# Fitting a helical minibinder to ADP-ribose pyrophosphatase

How does a helix grip the side of a β-sheet? This site on an actinomycete ADP-ribose pyrophosphatase offers small side chains, hydroxyl groups, exposed backbone and a nearby arginine. A binder has to cover the nonpolar patches while finding partners for the polar groups it takes away from water.

The target sequence: MDSIRALASRQVYQNNWLTIREDDIRRPDGSSGIYAVVDKPTYALVIPRDGDRFHLVEQFRYPLGLRRWEFPQGTAPDRADLEPAALAARELREETGLTAASLVELGMLDVAPGMSSQRGRVFLATGIIEGPHDREHEEQDMRSAWFERAEIEQMMRDGVITDAQSMAAWTLLLLAGH

The starting 67-residue minibinder: RKSREELEEELEELIAAMEEVAENSDDEELAEDIKAILKYLKEGPDWSDEEYEAALSNQSAMVAEAQ

This is the structural model for those sequences.
Amino acid sequence: MDSIRALASRQVYQNNWLTIREDDIRRPDGSSGIYAVVDKPTYALVIPRDGDRFHLVEQFRYPLGLRRWEFPQGTAPDRADLEPAALAARELREETGLTAASLVELGMLDVAPGMSSQRGRVFLATGIIEGPHDREHEEQDMRSAWFERAEIEQMMRDGVITDAQSMAAWTLLLLAGH
Amino acid sequence: RKSREELEEELEELIAAMEEVAENSDDEELAEDIKAILKYLKEGPDWSDEEYEAALSNQSAMVAEAQ
Repeated sequence: MDSIRALASRQVYQNNWLTIREDDIRRPDGSSGIYAVVDKPTYALVIPRDGDRFHLVEQFRYPLGLRRWEFPQGTAPDRADLEPAALAARELREETGLTAASLVELGMLDVAPGMSSQRGRVFLATGIIEGPHDREHEEQDMRSAWFERAEIEQMMRDGVITDAQSMAAWTLLLLAGH
Repeated sequence: RKSREELEEELEELIAAMEEVAENSDDEELAEDIKAILKYLKEGPDWSDEEYEAALSNQSAMVAEAQ
């Protein structure tokens, strides 16, 4: 008796960022069903640290219709197969203008395993070098700032930070002894 | 497990390689990033051994890809 098996798979949607497939499945009891899966590239999440301060970004999350403070995170839009640390460095630079001399991987996260194959890699970034902040912002409304540890933890208690991946990354940071 | 002295020796070799990539690269953004990192590394970072090893690995991989 095994897990659910895929019998057939078809792509039902695609754009520049994701695909959706629908699999015909066989359950262990022999019954048939359908499972829809969102396939997205691996993302990187970066915890930038300078002394006792950590860097966050605030951005608009269109599916929620809300602005939230989060650790920098994202995927390459062209689905490039970057080394994970290189992806982390690119996301950090693009969202914050920061460069890090050291990127230590802290762990991996399953983003939404009931609906998506996507996983994320979490990095601690140190040796922070501030670069110019004059990128042509597609909006612009993205801000970034440094916060003390206690401020971040209070923001989590108060519901200012509700991004699950950011909170999980903070957990990985603490468990690594940081 | 490498001693801190061994890590520092590897850093010196890496710095030389990074300088060469920055000087010869046609990618201005890459060269600019390398120069910023070099400035930091030459100041003698106060890192744990783990951070030091990660930096060596990260930057060695970048140098190898750029060559």

The structures and outcomes below are all model predictions, and none has been checked by experiment. Each round mutates the current lead and is compared with it. Target residues are always labelled as such; all others belong to the binder.

## Round 1: D to S at position 33, E to F at 50

D33, on helix 2, forms a salt bridge with target R93, while E50, on helix 3, rests against target V104.

The variant underperforms badly in silico, with no reliable binding pose. Serine cannot replace the charge pairing and phenylalanine adds bulk, so either mutation could be responsible.

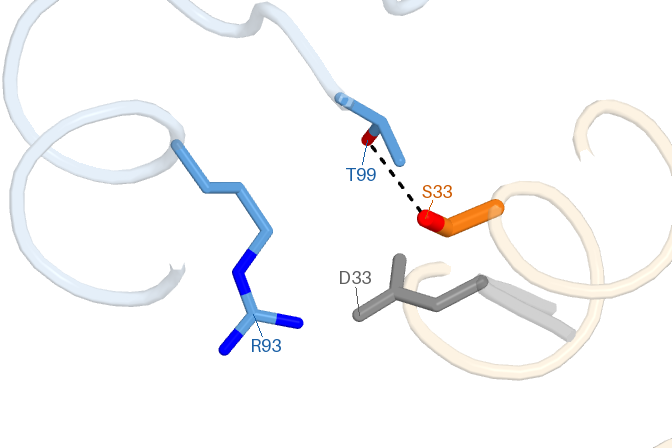
D to S at position 33 near target R93 and T99, with the old side chain gray, the new one orange and target residues blue. Only one of the repeated predictions is pictured each time, with dashes for its possible hydrogen bonds; some don't hold up in repeat predictions, and the text doesn't count them.

## Round 2: E to K at position 8, W to M at 47

E8, on helix 1, has no lasting target contact. The loop residue W47 lies against target A101, S102 and G127 and hydrogen-bonds to target T126.

This pair is expected to enhance affinity greatly and becomes the current lead. K8 stays off the interface, and M47 only grazes the target. D33 gains packing and a hydrogen bond with target T99, while E51 and Q59 lose hydrogen bonds. A slimmer loop residue may let helix 2 settle better, though neither mutation is tested alone.

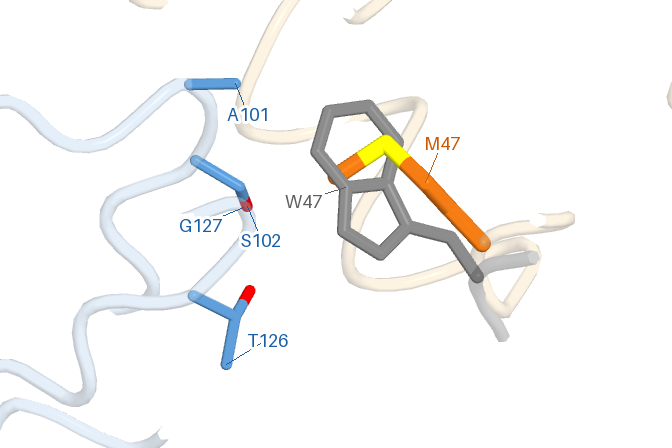
W to M at position 47, beside target A101, S102, T126 and G127.

## Round 3: L to I at position 11, D to H at 49, S to E at 57

L11 sits on helix 1, and D49 and S57 on helix 3. None touches the target consistently.

The trio outperforms the current lead in silico and is carried forward. The new residues also stay off the target, but E32 gains a salt bridge with target R93, D33 packs against that arginine, and M47 settles onto target A101. Any benefit is presumably indirect.

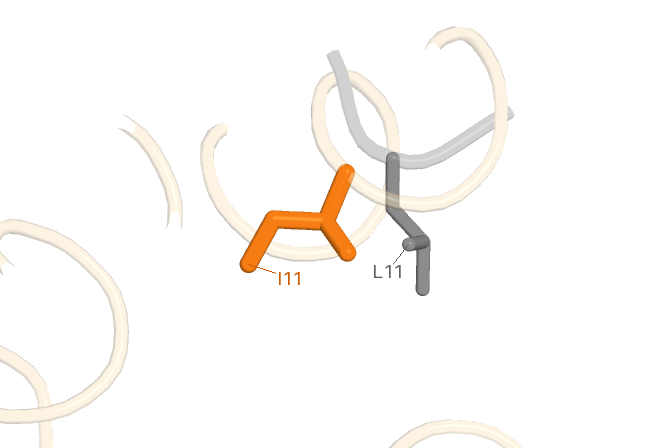
L to I at position 11, with no target residue close enough to draw.

## Round 4: E to K at position 32, D to G at 33, E to N at 51

E32 and D33 both pair with target R93. E51, on helix 3, hydrogen-bonds to target T126 and, through backbone, to target S102.

A large reduction in affinity is expected, and no convincing complex emerges. Lysine brings a like charge toward the arginine and glycine removes the other acid, which probably dismantles this attachment. The shorter N51 may add to the damage.

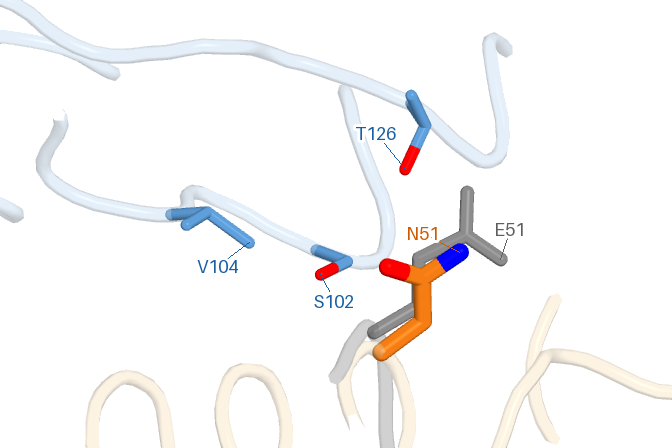
E to N at position 51, overlaid on the earlier pose near target S102, V104 and T126.

## Round 5: M to F at position 47, N to M at 58

M47 leans on target A101. N58, on helix 3, hydrogen-bonds to the backbone of target L103.

In silico, the variant underperforms by a wide margin, and its placement is uncertain. Methionine cannot reproduce the amide's hydrogen bond, and a rigid ring may fit the loop less well.

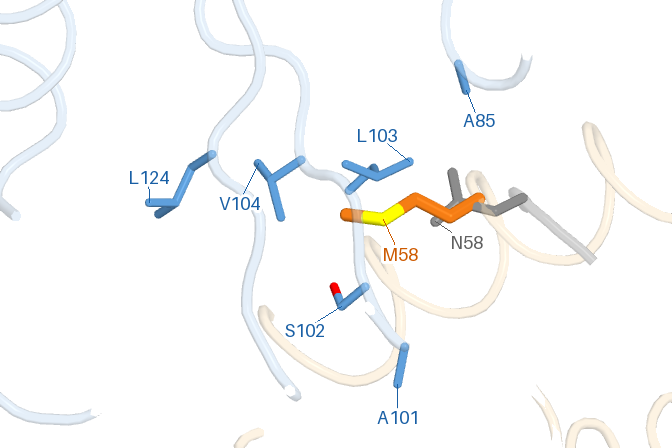
N to M at position 58, overlaid on the earlier pose near target A85, S102 and L103.

## Round 6: D to M at position 33, Y to D at 40, A to I at 55

D33 engages target R93 and T99. Y40, on helix 2, covers target A101, G127 and I129, and A55, on helix 3, lies close to target S102.

These mutations are expected to reduce affinity sharply, leaving no dependable pose. They remove an acid beside the arginine and put one on a nonpolar patch, both plausible penalties.

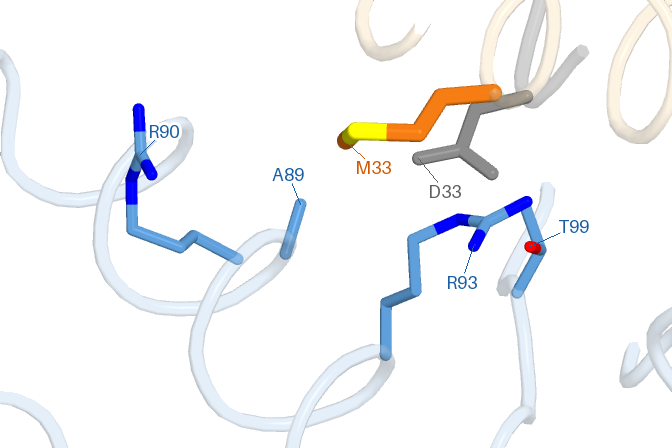
D to M at position 33, overlaid on the earlier pose near target R93 and T99.

## Round 7: E to A at position 20, A to V at 31, L to I at 41

E20, on helix 1, and A31, on helix 2, make no regular target contact. L41 just brushes target A101.

The result underperforms heavily in silico. None of the new residues holds a contact, and M47 loses its packing on target A101. These small differences hardly explain the drop; perhaps the β-branched replacements disturb the binder's own fold.

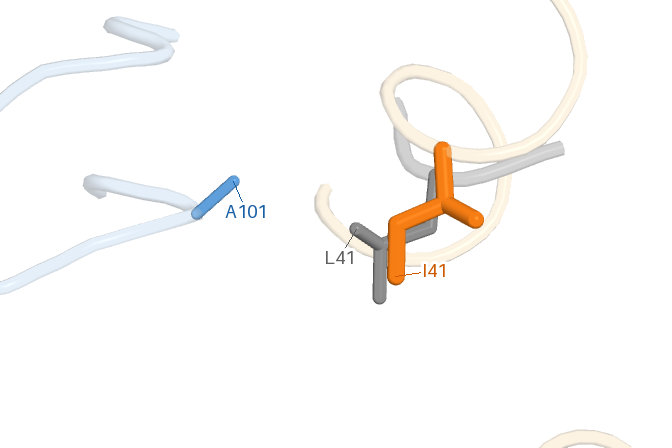
L to I at position 41, near target A101.

## Round 8: I to V at position 37, E to D at 50, N to G at 58

I37, on helix 2, packs against target T99 and A101. E50 contacts target V104 and hydrogen-bonds to target H178, while N58 bonds to the backbone of target L103.

Expected affinity falls steeply, and the binder finds no clear position. Every side chain gets shorter, so lost reach is a reasonable explanation.

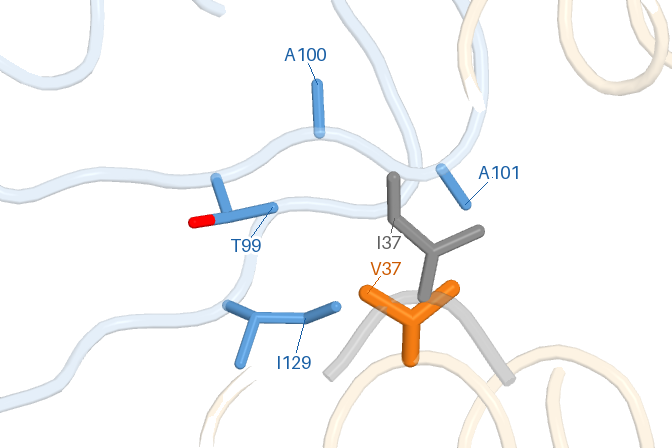
I to V at position 37, near target T99, A101 and I129.

## Round 9: E to W at position 29, A to S at 36

On helix 2, E29 now rests against target R93, and A36 against target I129.

The pair is expected to enhance affinity and becomes the current lead. W29 packs on target R93 and makes a backbone hydrogen bond with it. S36 keeps the contact with target I129, while E51 loses its packing on target T126. A broad indole suits an arginine's flat end and aliphatic stem, which may explain the gain, although serine could contribute.

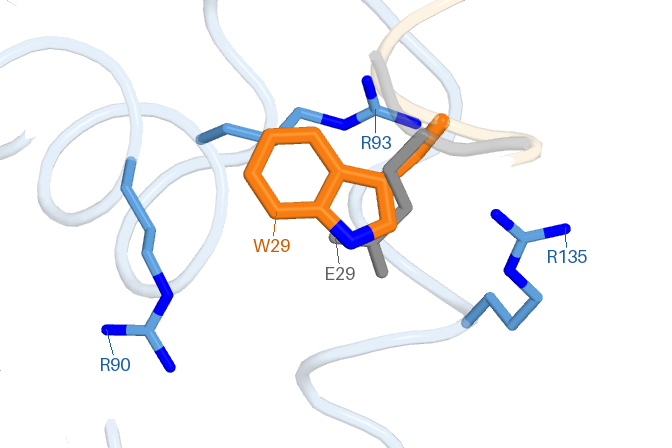
E to W at position 29, near target R90, R93 and R135.

## Round 10: D to N at position 33, E to M at 50, A to L at 54

D33 links target R93 and T99. E50 and A54 both touch target V104, with E50 also bonding to target H178.

This combination underperforms severely in silico and yields no trustworthy pose. Asparagine keeps aspartate's shape without its charge, hinting that charge matters, but the lost E50 hydrogen bond or crowding from leucine could also be the cause.

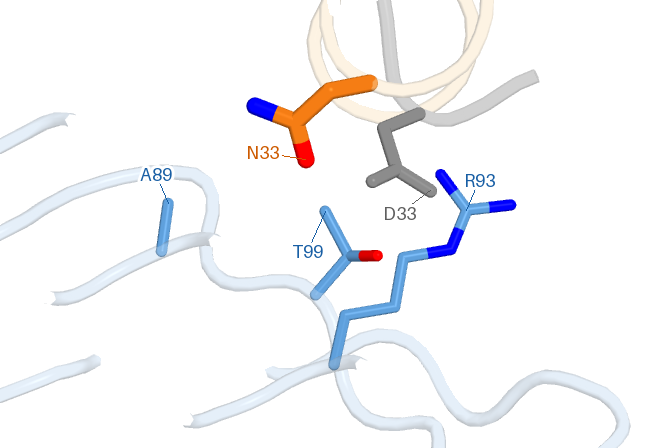
D to N at position 33, near target A89, R93 and T99.

## Round 11: E to V at position 32, Y to I at 40, A to V at 55

E32 pairs with target R93, Y40 covers target A101, G127 and I129, and A55 skims target A101 and S102.

The mutations are expected to reduce affinity substantially. V32 touches target P132, I40 keeps tyrosine's partners, and V55 meets target S102. However, the salt bridge from position 32 is gone, D33 loses target T99, and S36 loses target I129. The added nonpolar contacts apparently cannot compensate.

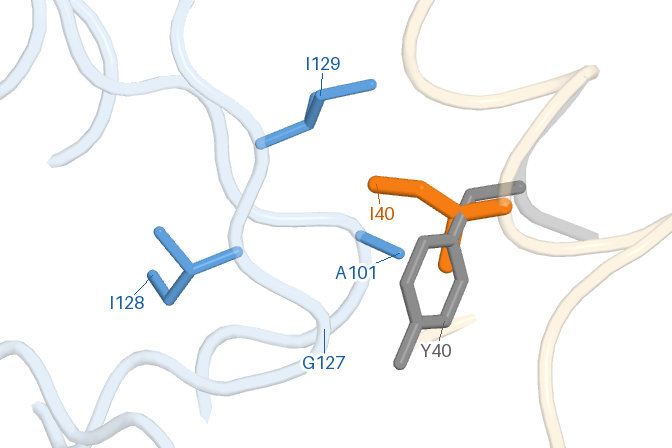
Y to I at position 40, near target A101, G127 and I129.

## Round 12: E to L at position 32, E to V at 50, E to N at 51

These glutamates reach target R93, H178 and T126, respectively.

The variant falls far short of the current lead in silico, without a credible pose. Removing the acids likely weakens polar attachments on helices 2 and 3 at once.

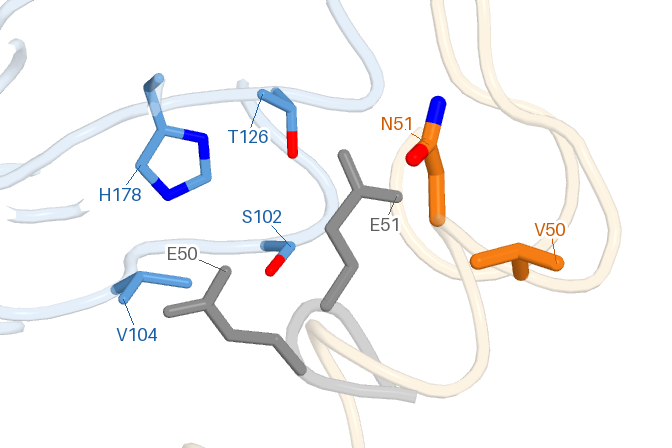
E to V at position 50 and E to N at 51, overlaid on the earlier pose near target S102, V104, T126 and H178.

## Round 13: D to V at position 33, I to V at 37, E to R at 51

D33 holds target R93 and T99, I37 covers target T99 and A101, and E51 engages target S102 and T126.

Much weaker affinity is expected, and the docking is unresolved. The lost salt bridge is a likely contributor, though thinner packing and the reversed charge come with it.

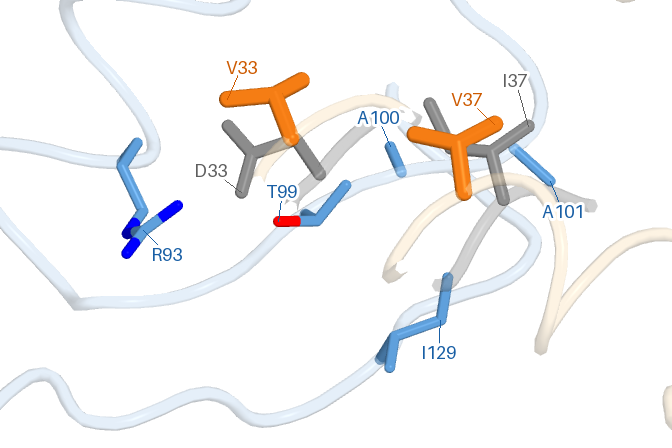
D to V at position 33 and I to V at 37, overlaid on the earlier pose near target R93, T99 and A101.

## Round 14: I to F at position 34, I to V at 37, N to M at 58

I34, on helix 2, has no persistent target contact. I37 touches target T99 and A101, and N58 bonds to the backbone of target L103.

In silico, this design underperforms dramatically. F34 stays off the target, V37 retains only target A101, and M58 trades the hydrogen bond for packing on target A85 and L103. W29 and A55 pick up contacts, but D33 loses both target R93 and T99, suggesting that helix 2 shifts.

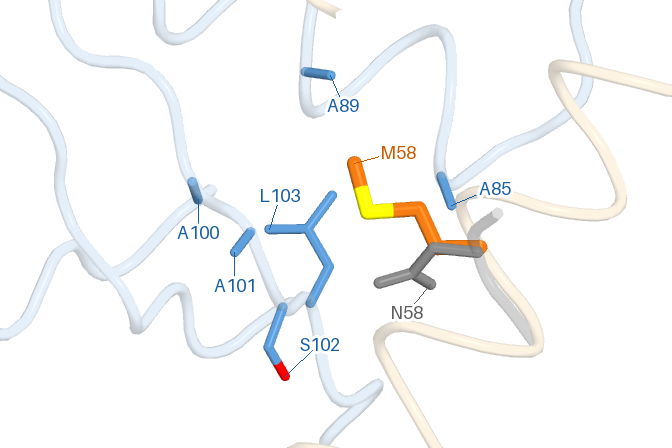
N to M at position 58, near target A85, S102 and L103.

## Round 15: D to F at position 33, A to F at 54

D33 pairs with target R93 and bonds to target T99, while A54 sits against target V104.

The pair is expected to reduce affinity drastically, and no well-defined complex forms. One ring removes a salt bridge, and the other probably crowds a close approach to the sheet.

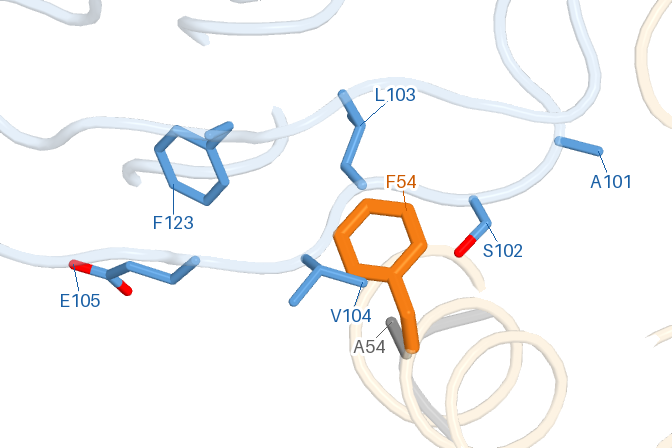
A to F at position 54, overlaid on the earlier pose near target S102, L103 and V104.

## What this target wants from a binder

The best design comes from round 9 and carries K8, I11, W29, S36, M47, H49 and E57. It far outperforms the start in silico, with a confidently predicted interface.

Its sequence: RKSREELKEEIEELIAAMEEVAENSDDEWLAEDIKSILKYLKEGPDMSHEEYEAALENQSAMVAEAQ

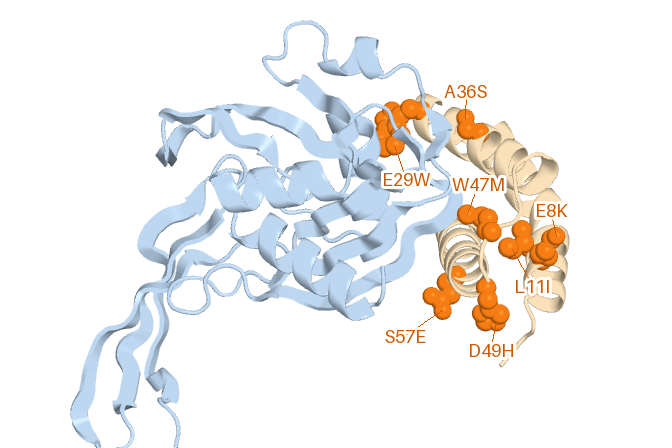
The final complex, with the target pale blue, the binder pale orange and side chains that differ from the start as orange spheres.

Mutations always came in groups, so individual preferences are inferences. Around target R93, the predictions favor acids at positions 32 and 33 and a broad aromatic at 29. Every variant that replaces D33 loses a reliable pose.

Over target T99, A101, G127 and I129, they favor I37 and Y40 for nonpolar cover, a small residue at 36, and flexible methionine in the loop at 47. On helix 3, they favor long acids at 50 and 51 to reach target H178 and T126, alanine at 54 against target V104, and an amide at 58 for the backbone of target L103.

The predictions argue against exchanging these acids and the amide for hydrophobic side chains, shortening I37, or adding bulk at 54 and 55. Positions away from the interface deserve care too, since mutations there accompany both gains and losses.